Interface mutations in a minibinder against HpaR

A protein surface that mixes charged and amide side chains with small hydrophobic patches poses a problem of balance: a binder must cover the nonpolar groups without leaving polar ones buried and unpaired. The site considered here was such a surface, formed by helices and loops of the homoprotocatechuate degradation operon regulator HpaR from Pseudomonadota. All structures and binding outcomes below were computed predictions, and none was measured experimentally.

Target sequence: MTSTQKNIPLLLMRVRELMMRNFRPILTEWNLTEQQWRILRALYESKTLEPRELCDICCILSPSMAGILKRMEELNLIVKVPSKLDKRRVLVEIYPGVESMVKKILEANMKAYDAFAKQIGENLLIELEANLVSVLQKQAELEESMD

Starting 74-residue minibinder: SLETLIQMVKDDIQADIDYILKEAKKKGNKKALKKVEEFSKVFSSLKDNGEGKYIYDNQGIFEAALIDIHALLS

Folding the sequences together gives this model.
Amino acid sequence: MTSTQKNIPLLLMRVRELMMRNFRPILTEWNLTEQQWRILRALYESKTLEPRELCDICCILSPSMAGILKRMEELNLIVKVPSKLDKRRVLVEIYPGVESMVKKILEANMKAYDAFAKQIGENLLIELEANLVSVLQKQAELEESMD
Amino acid sequence: SLETLIQMVKDDIQADIDYILKEAKKKGNKKALKKVEEFSKVFSSLKDNGEGKYIYDNQGIFEAALIDIHALLS
């Protein structure tokens, strides 16, 4: 385990905000909040998730998630279906036909990402992503070995 | 519309505040309670002064602050 005096949490917040400045206008155009977009993206990648899994993947607090999912259901962005394994639990999926909207947003985000990467340095962002994923993977491995 | 998006963000932030207030009181966590009450006062002032666009443009910062306060309950 490496000791550091750097303020990594603040650096991550600052880098996140730099990136979101490029993405937020796209979300505004599609009438999505940042949290709604994180949910749709997670569902697009995983197809079906429980609300608690969405909380973990999207970094959204449970009471916020409940209200967000209710709003998204009213907007025909998602559907809730009962779990066959535990009918007290619900599963969440993208509303039929919304996948094409998610794909268009991903394409627009990719263009914004590419423009940002050209400005900052493509290899720098590739290395940043790889390091972030590695940190998350290492933490997951440590939690597994402790059990 | 932008006004609709702003209202959704404000509602989501308020729900997080209400949840953290409830949990901090339930657990008797004075540090978390003080921090969420301070946050809530600032947020209410922004709403009362018509700063919805500022809240919207900075929604990630408000979310991160609430996540940090919530972590005090763990």

Each trial mutated the best design so far, and its mutations were carried forward only where stated. Residues belong to the binder unless marked as the target's.

Trial 1 introduced G60R in helix 3, where glycine lay just within reach of target R16 and E34. The variant was predicted to underperform the starting design. It could not be placed reliably on the target, possibly because a long cationic side chain did not fit so close to target R16.

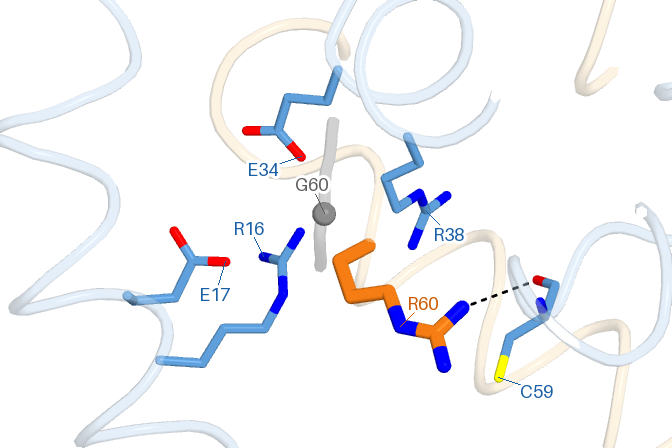
G60R near target R16, E34 and R38, with the old side chain in gray, the new one in orange and target residues in blue. Here and below, any dashes link polar atoms that lie close in one sampled model; the description keeps to bonds found in a majority of the models.

Trial 2 combined D11Y/Q59S/E63Q. D11 in helix 1 grazed target R71. In helix 3, Q59 lay against target E34 and hydrogen-bonded to its backbone, while E63 hydrogen-bonded to target Q35 and formed a salt bridge with target R38. Predicted binding rose sharply, and all three mutations were carried forward. Y11 remained peripheral, but S59 and Q63 both hydrogen-bonded to target Q35. Elsewhere, D16 gained a hydrogen bond to the backbone of target S64, and I67 met target C59. A better fit around target Q35 may have outweighed the lost salt bridge, although no single mutation could be credited.

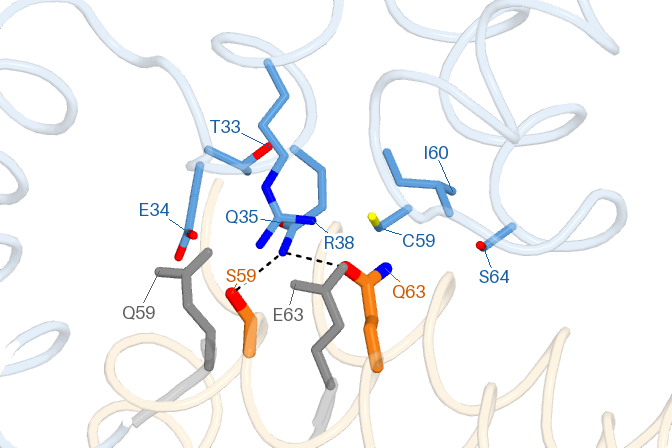
Q59S and E63Q near target E34, Q35 and R38.

Trial 3 tested S59A, at the serine hydrogen-bonded to target Q35. The modelled grip on the target loosened. Alanine only brushed that glutamine, suggesting that the serine contributed through its hydroxyl group and that small size alone was insufficient.

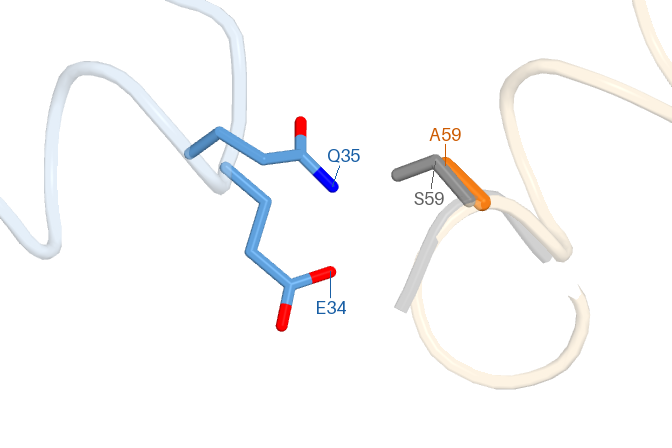
S59A beside target E34 and Q35.

Trial 4 combined D12L/D57W/H70L. D12 in helix 1 rested on target I68 and paired with target R71. In helix 3, the D57 backbone hydrogen-bonded to target R24, and H70 lay against target L61. The variant was predicted to associate far less readily than the best design so far. No dependable binding geometry emerged, and the effects of the three hydrophobic replacements could not be separated.

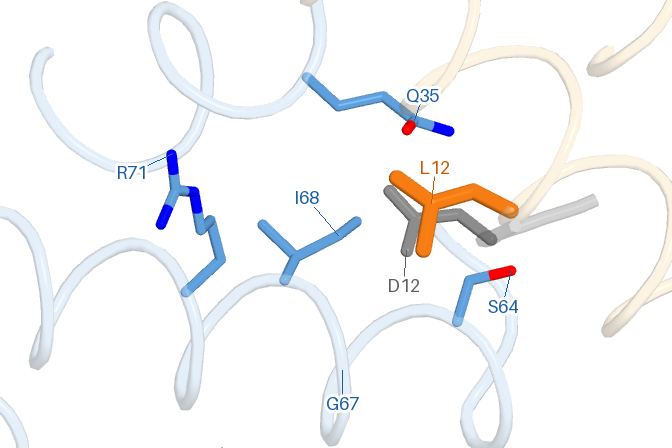
D12L near target S64, I68 and R71.

Trial 5 introduced Q63R, where glutamine packed against and hydrogen-bonded to target Q35. Relative to the best design so far, the computed interaction was much weaker. Arginine hydrogen-bonded to target Q35 and S64, but S59 lost its bond to target Q35. That loss, along with a positive charge near target R38, may have outweighed the new contacts.

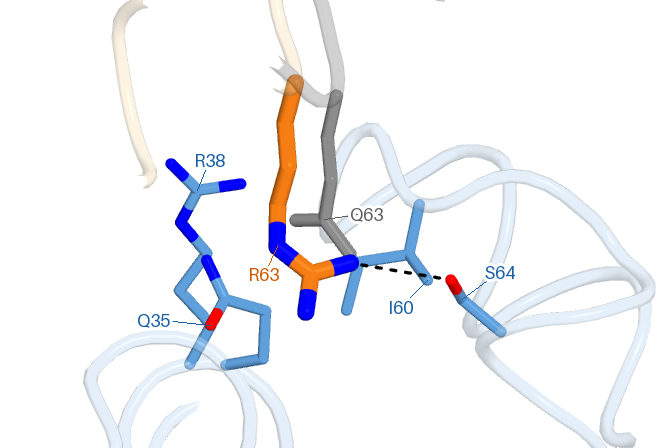
Q63R among target Q35, R38 and S64.

Trial 6 combined M8F/Y11D/Q63E. M8 in helix 1 contacted target T33 and R71, Y11 grazed target R71, and Q63 bonded to target Q35. The variant was predicted to be about as good a binder as the best design so far. F8 additionally reached target L75, and E63 regained the salt bridge to target R38 but sat near the like charge of target E34. The S59 hydrogen bond and the I67 contact with target C59 disappeared, so gains and losses may have cancelled.

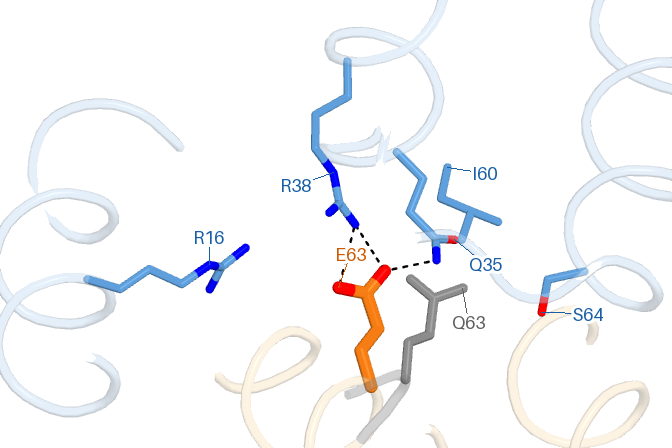
Q63E near target R16, Q35 and R38.

Trial 7 tested L2E in helix 1, where leucine made marginal contact with target T28. The variant roughly matched the best design so far in predicted binding. Glutamate packed against the same threonine, a contact that apparently added little.

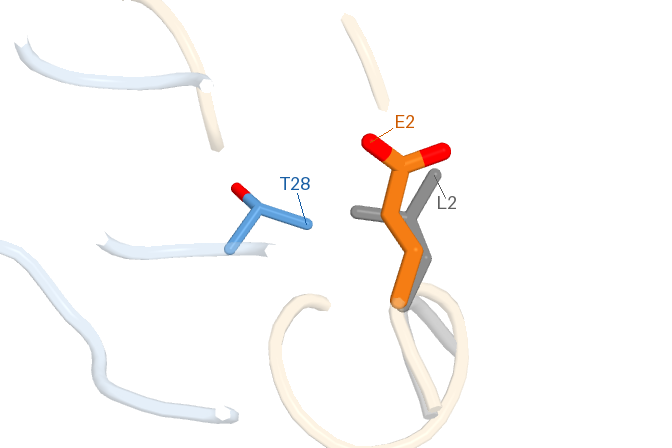
L2E beside target T28.

Trial 8 introduced D12M, at the aspartate that touched target I68 and formed a salt bridge with target R71. Predicted binding fell steeply. Methionine packed against target Q35, S64 and I68, and its backbone bonded to target S64, but these contacts seemingly could not replace the charge pair.

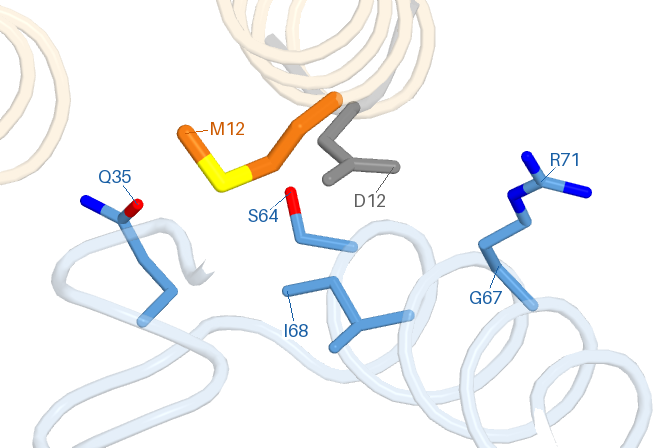
D12M among target Q35, S64, I68 and R71.

Trial 9 tested Y19I in helix 1, where tyrosine rested on target P63. The modelled grip loosened greatly, and the complex had no reliable arrangement. Aromatic rings often stack well against proline, and a shorter, branched side chain probably could not supply an equivalent surface.

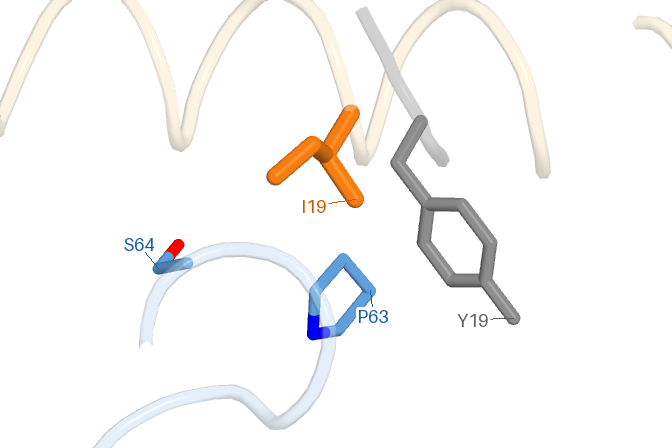
Y19I near target P63 and S64.

Trial 10 introduced M8W, at the methionine lying against target T33 and R71. The variant was predicted to associate more readily than the best design so far, and W8 was carried forward. Tryptophan retained both contacts and added target Q36 and L75. Its broad indole ring probably covered this patch more fully than methionine had.

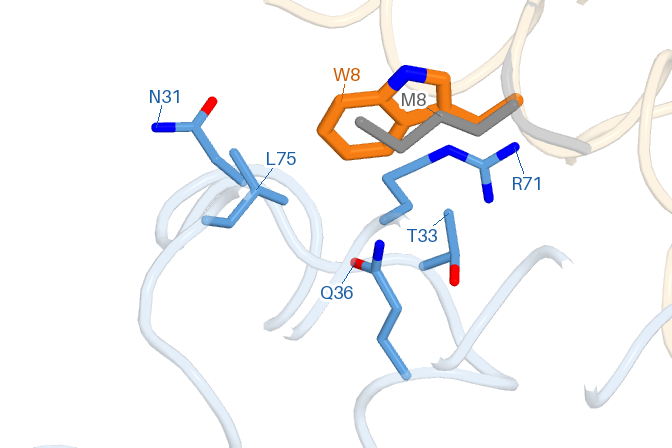
M8W among target T33, Q36, R71 and L75.

Trial 11 tested Q63I, at the glutamine hydrogen-bonded to target Q35. Relative to the best design so far, the computed interaction was weaker. Isoleucine preserved the packing but not the hydrogen bond, suggesting that the target amide favored a polar partner.

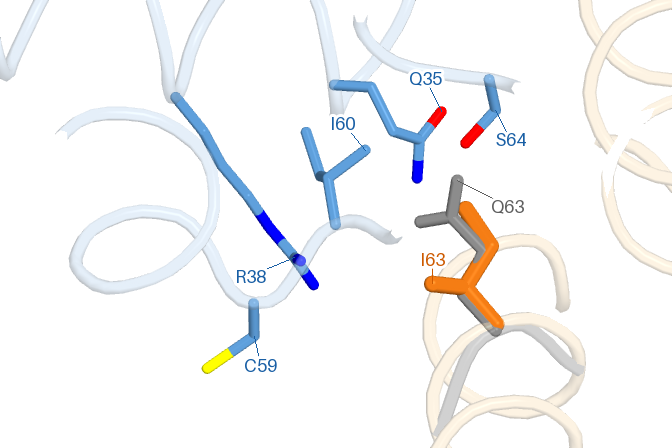
Q63I near target Q35, R38 and I60.

Trial 12 combined S1G/W8M/S59A. The backbone of the N-terminal S1 bonded to target N31, W8 covered target T33, Q36, R71 and L75, and S59 bonded to target Q35. The variant was predicted to be a far worse binder. Glycine kept the backbone bond, but M8 no longer reached target Q36 or L75, and A59 lacked the hydrogen bond. Both losses agreed with the earlier single mutations at positions 8 and 59.

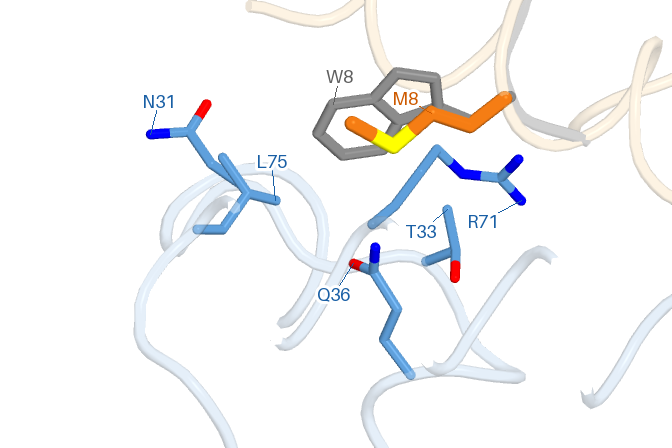
W8M among target T33, Q36, R71 and L75.

Trial 13 combined L5Q/W8Q/H70S. L5 in helix 1 nestled against target T28, N31, L32 and T33, W8 covered the adjoining patch, and H70 touched target L61. The variant was predicted to underperform the best design so far by a wide margin. Q5 bonded to the backbone of target N31 but left target T28 and L32, Q8 retained only target R71, and S70 still touched target L61. A15 also lost target P63, and Y56 lost target R24 and T28. Reduced nonpolar packing along helix 1 may have unsettled the wider interface.

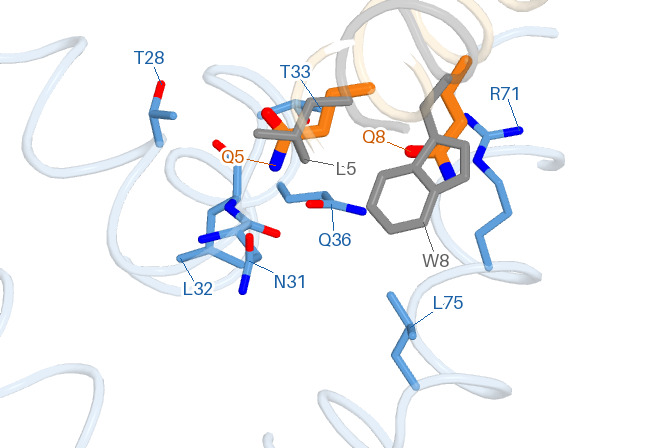
L5Q and W8Q near target T28, N31, T33 and R71.

Trial 14 combined L5K/A15E/D57V. L5 lay against target T28 and the following loop, A15 touched target P63, and D57 formed a salt bridge with target R24. Predicted binding dropped sharply. K5 hydrogen-bonded to target N31 but packed only against target T33, E15 scarcely reached target P63, and V57 kept its backbone bond and packing without the salt bridge. S1 and W8 also lost contacts, so several defects probably contributed.

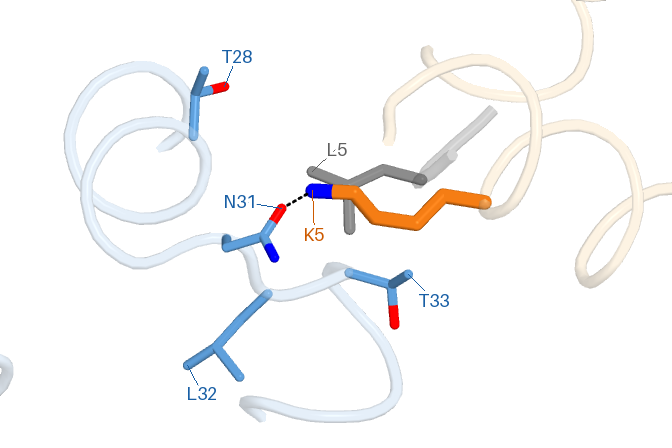
L5K beside target T28, N31, L32 and T33.

Trial 15 combined W8E/Y19F/S59A, altering the tryptophan on the patch around target R71, the tyrosine on target P63 and the serine bonded to target Q35. The modelled grip became much looser. E8 paired with target R71 and bonded to target Q36 but gave up target T33 and L75. F19 stayed on target P63, whereas A15 left it, and A59 made no hydrogen bond. The new polar contacts apparently did not offset the combined losses.

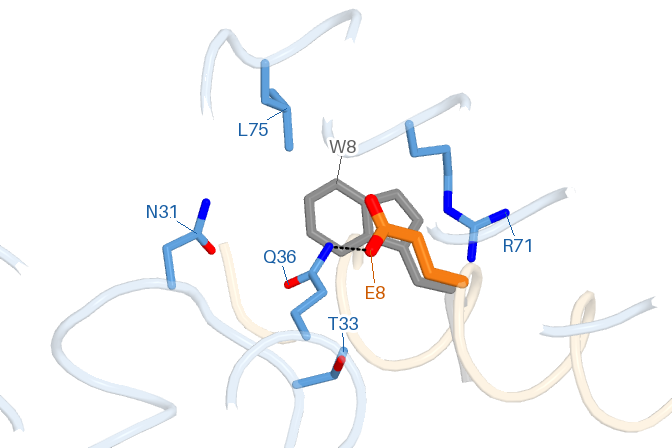
W8E near target T33, Q36, R71 and L75.

Trial 16 combined L5I/Y19R/S59D, at residues that respectively contacted the target loop around L32, target P63 and target Q35. The variant was predicted to associate far less readily. Its placement was too uncertain for contacts to explain the result, though losing the aromatic ring at position 19 would be consistent with trial 9.

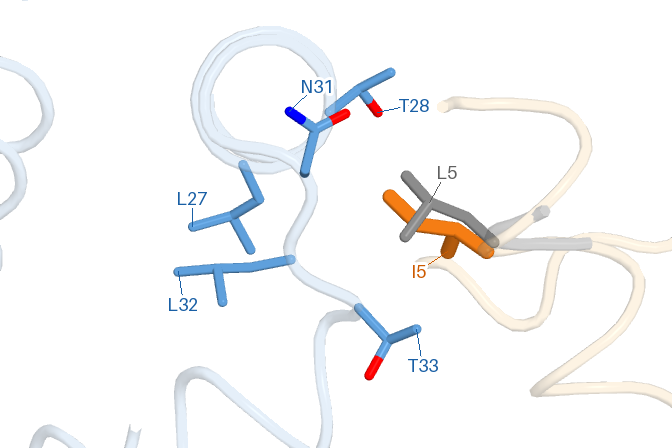
L5I, laid onto the earlier design's pose, near target T28, N31, L32 and T33.

Trial 17 tested K34E in helix 2, where lysine made no persistent contact with the target. Relative to the best design so far, the computed interaction was neither clearly stronger nor weaker. Glutamate likewise found no steady partner, which probably explained the tolerance of charge reversal.

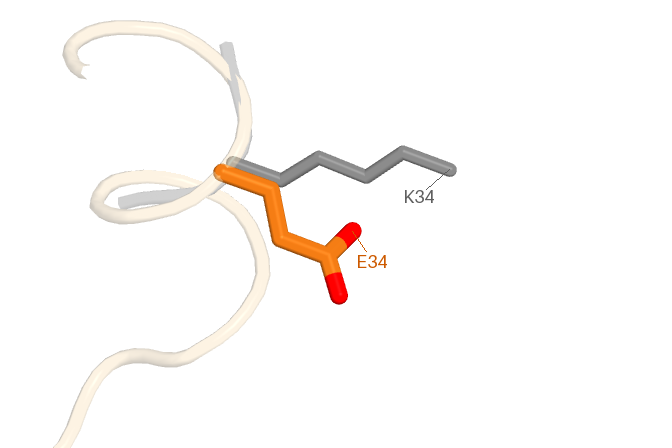
K34E, with no target residue close enough to be drawn.

Trial 18 combined Y19V/G60K/H70D. Y19 rested on target P63, G60 lightly touched target R16, E34, Q35 and R38, and H70 lay against target L61. The variant was predicted to be a far worse binder, and no trustworthy complex was obtained. The changes at positions 19 and 60 resembled those of trials 9 and 1, and the effect of H70D remained unresolved.

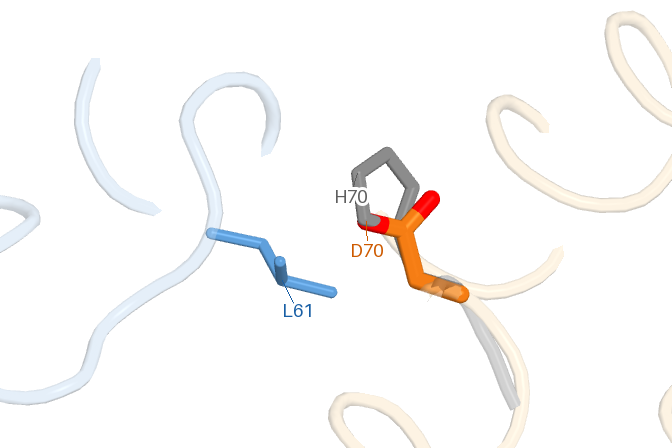
H70D, laid onto the earlier design's pose, beside target L61.

Trial 19 introduced I67M in helix 3, where isoleucine contacted target C59 and L61. The variant approximately matched the best design so far in predicted binding. Methionine kept both contacts, suggesting that this loop accepted either hydrophobic shape.

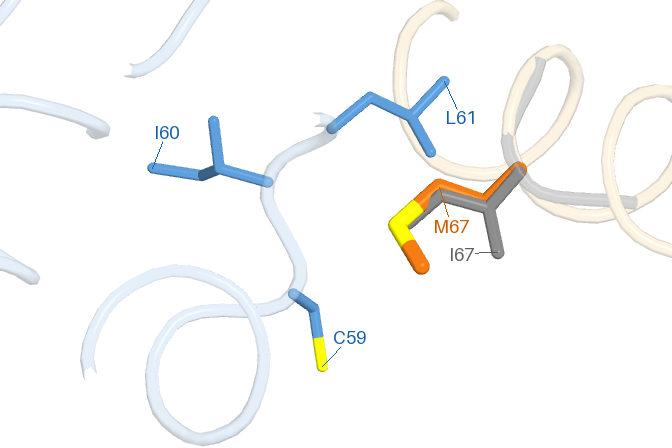
I67M beside target C59, I60 and L61.

The best design overall was that of trial 10, carrying M8W/D11Y/Q59S/E63Q. It was predicted to bind far better than the starting design, and its interface was modelled with confidence.

Final sequence: SLETLIQWVKYDIQADIDYILKEAKKKGNKKALKKVEEFSKVFSSLKDNGEGKYIYDNSGIFQAALIDIHALLS

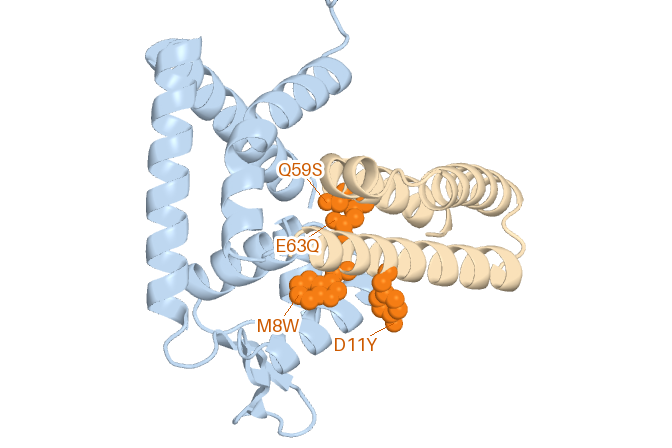
The final complex, with the target in pale blue, the binder in pale orange and side chains that differ from the start as orange spheres.

Taken together, the predictions favored an interface carried by binder helices 1 and 3. On helix 1, they favored tryptophan at position 8 across target T33, Q36, R71 and L75, aspartate at 12 opposite target R71, and an aromatic ring at 19 on target P63. On helix 3, they favored neutral hydrogen-bonding partners for target Q35, namely serine at 59 and glutamine at 63, along with glycine at 60 and either isoleucine or methionine at 67. Retaining L5 against the target loop around L32, A15 on target P63, D57 opposite target R24 and H70 on target L61 also appeared prudent, although these were changed only in combination. Positions 2 and 34 tolerated glutamate, and no separate benefit of Y11 was established. The predictions disfavored long cationic side chains at 60 or 63, loss of the rings at 8 or 19, and nonpolar replacements for the polar contacts at 12, 59 and 63, even where packing was preserved or extended.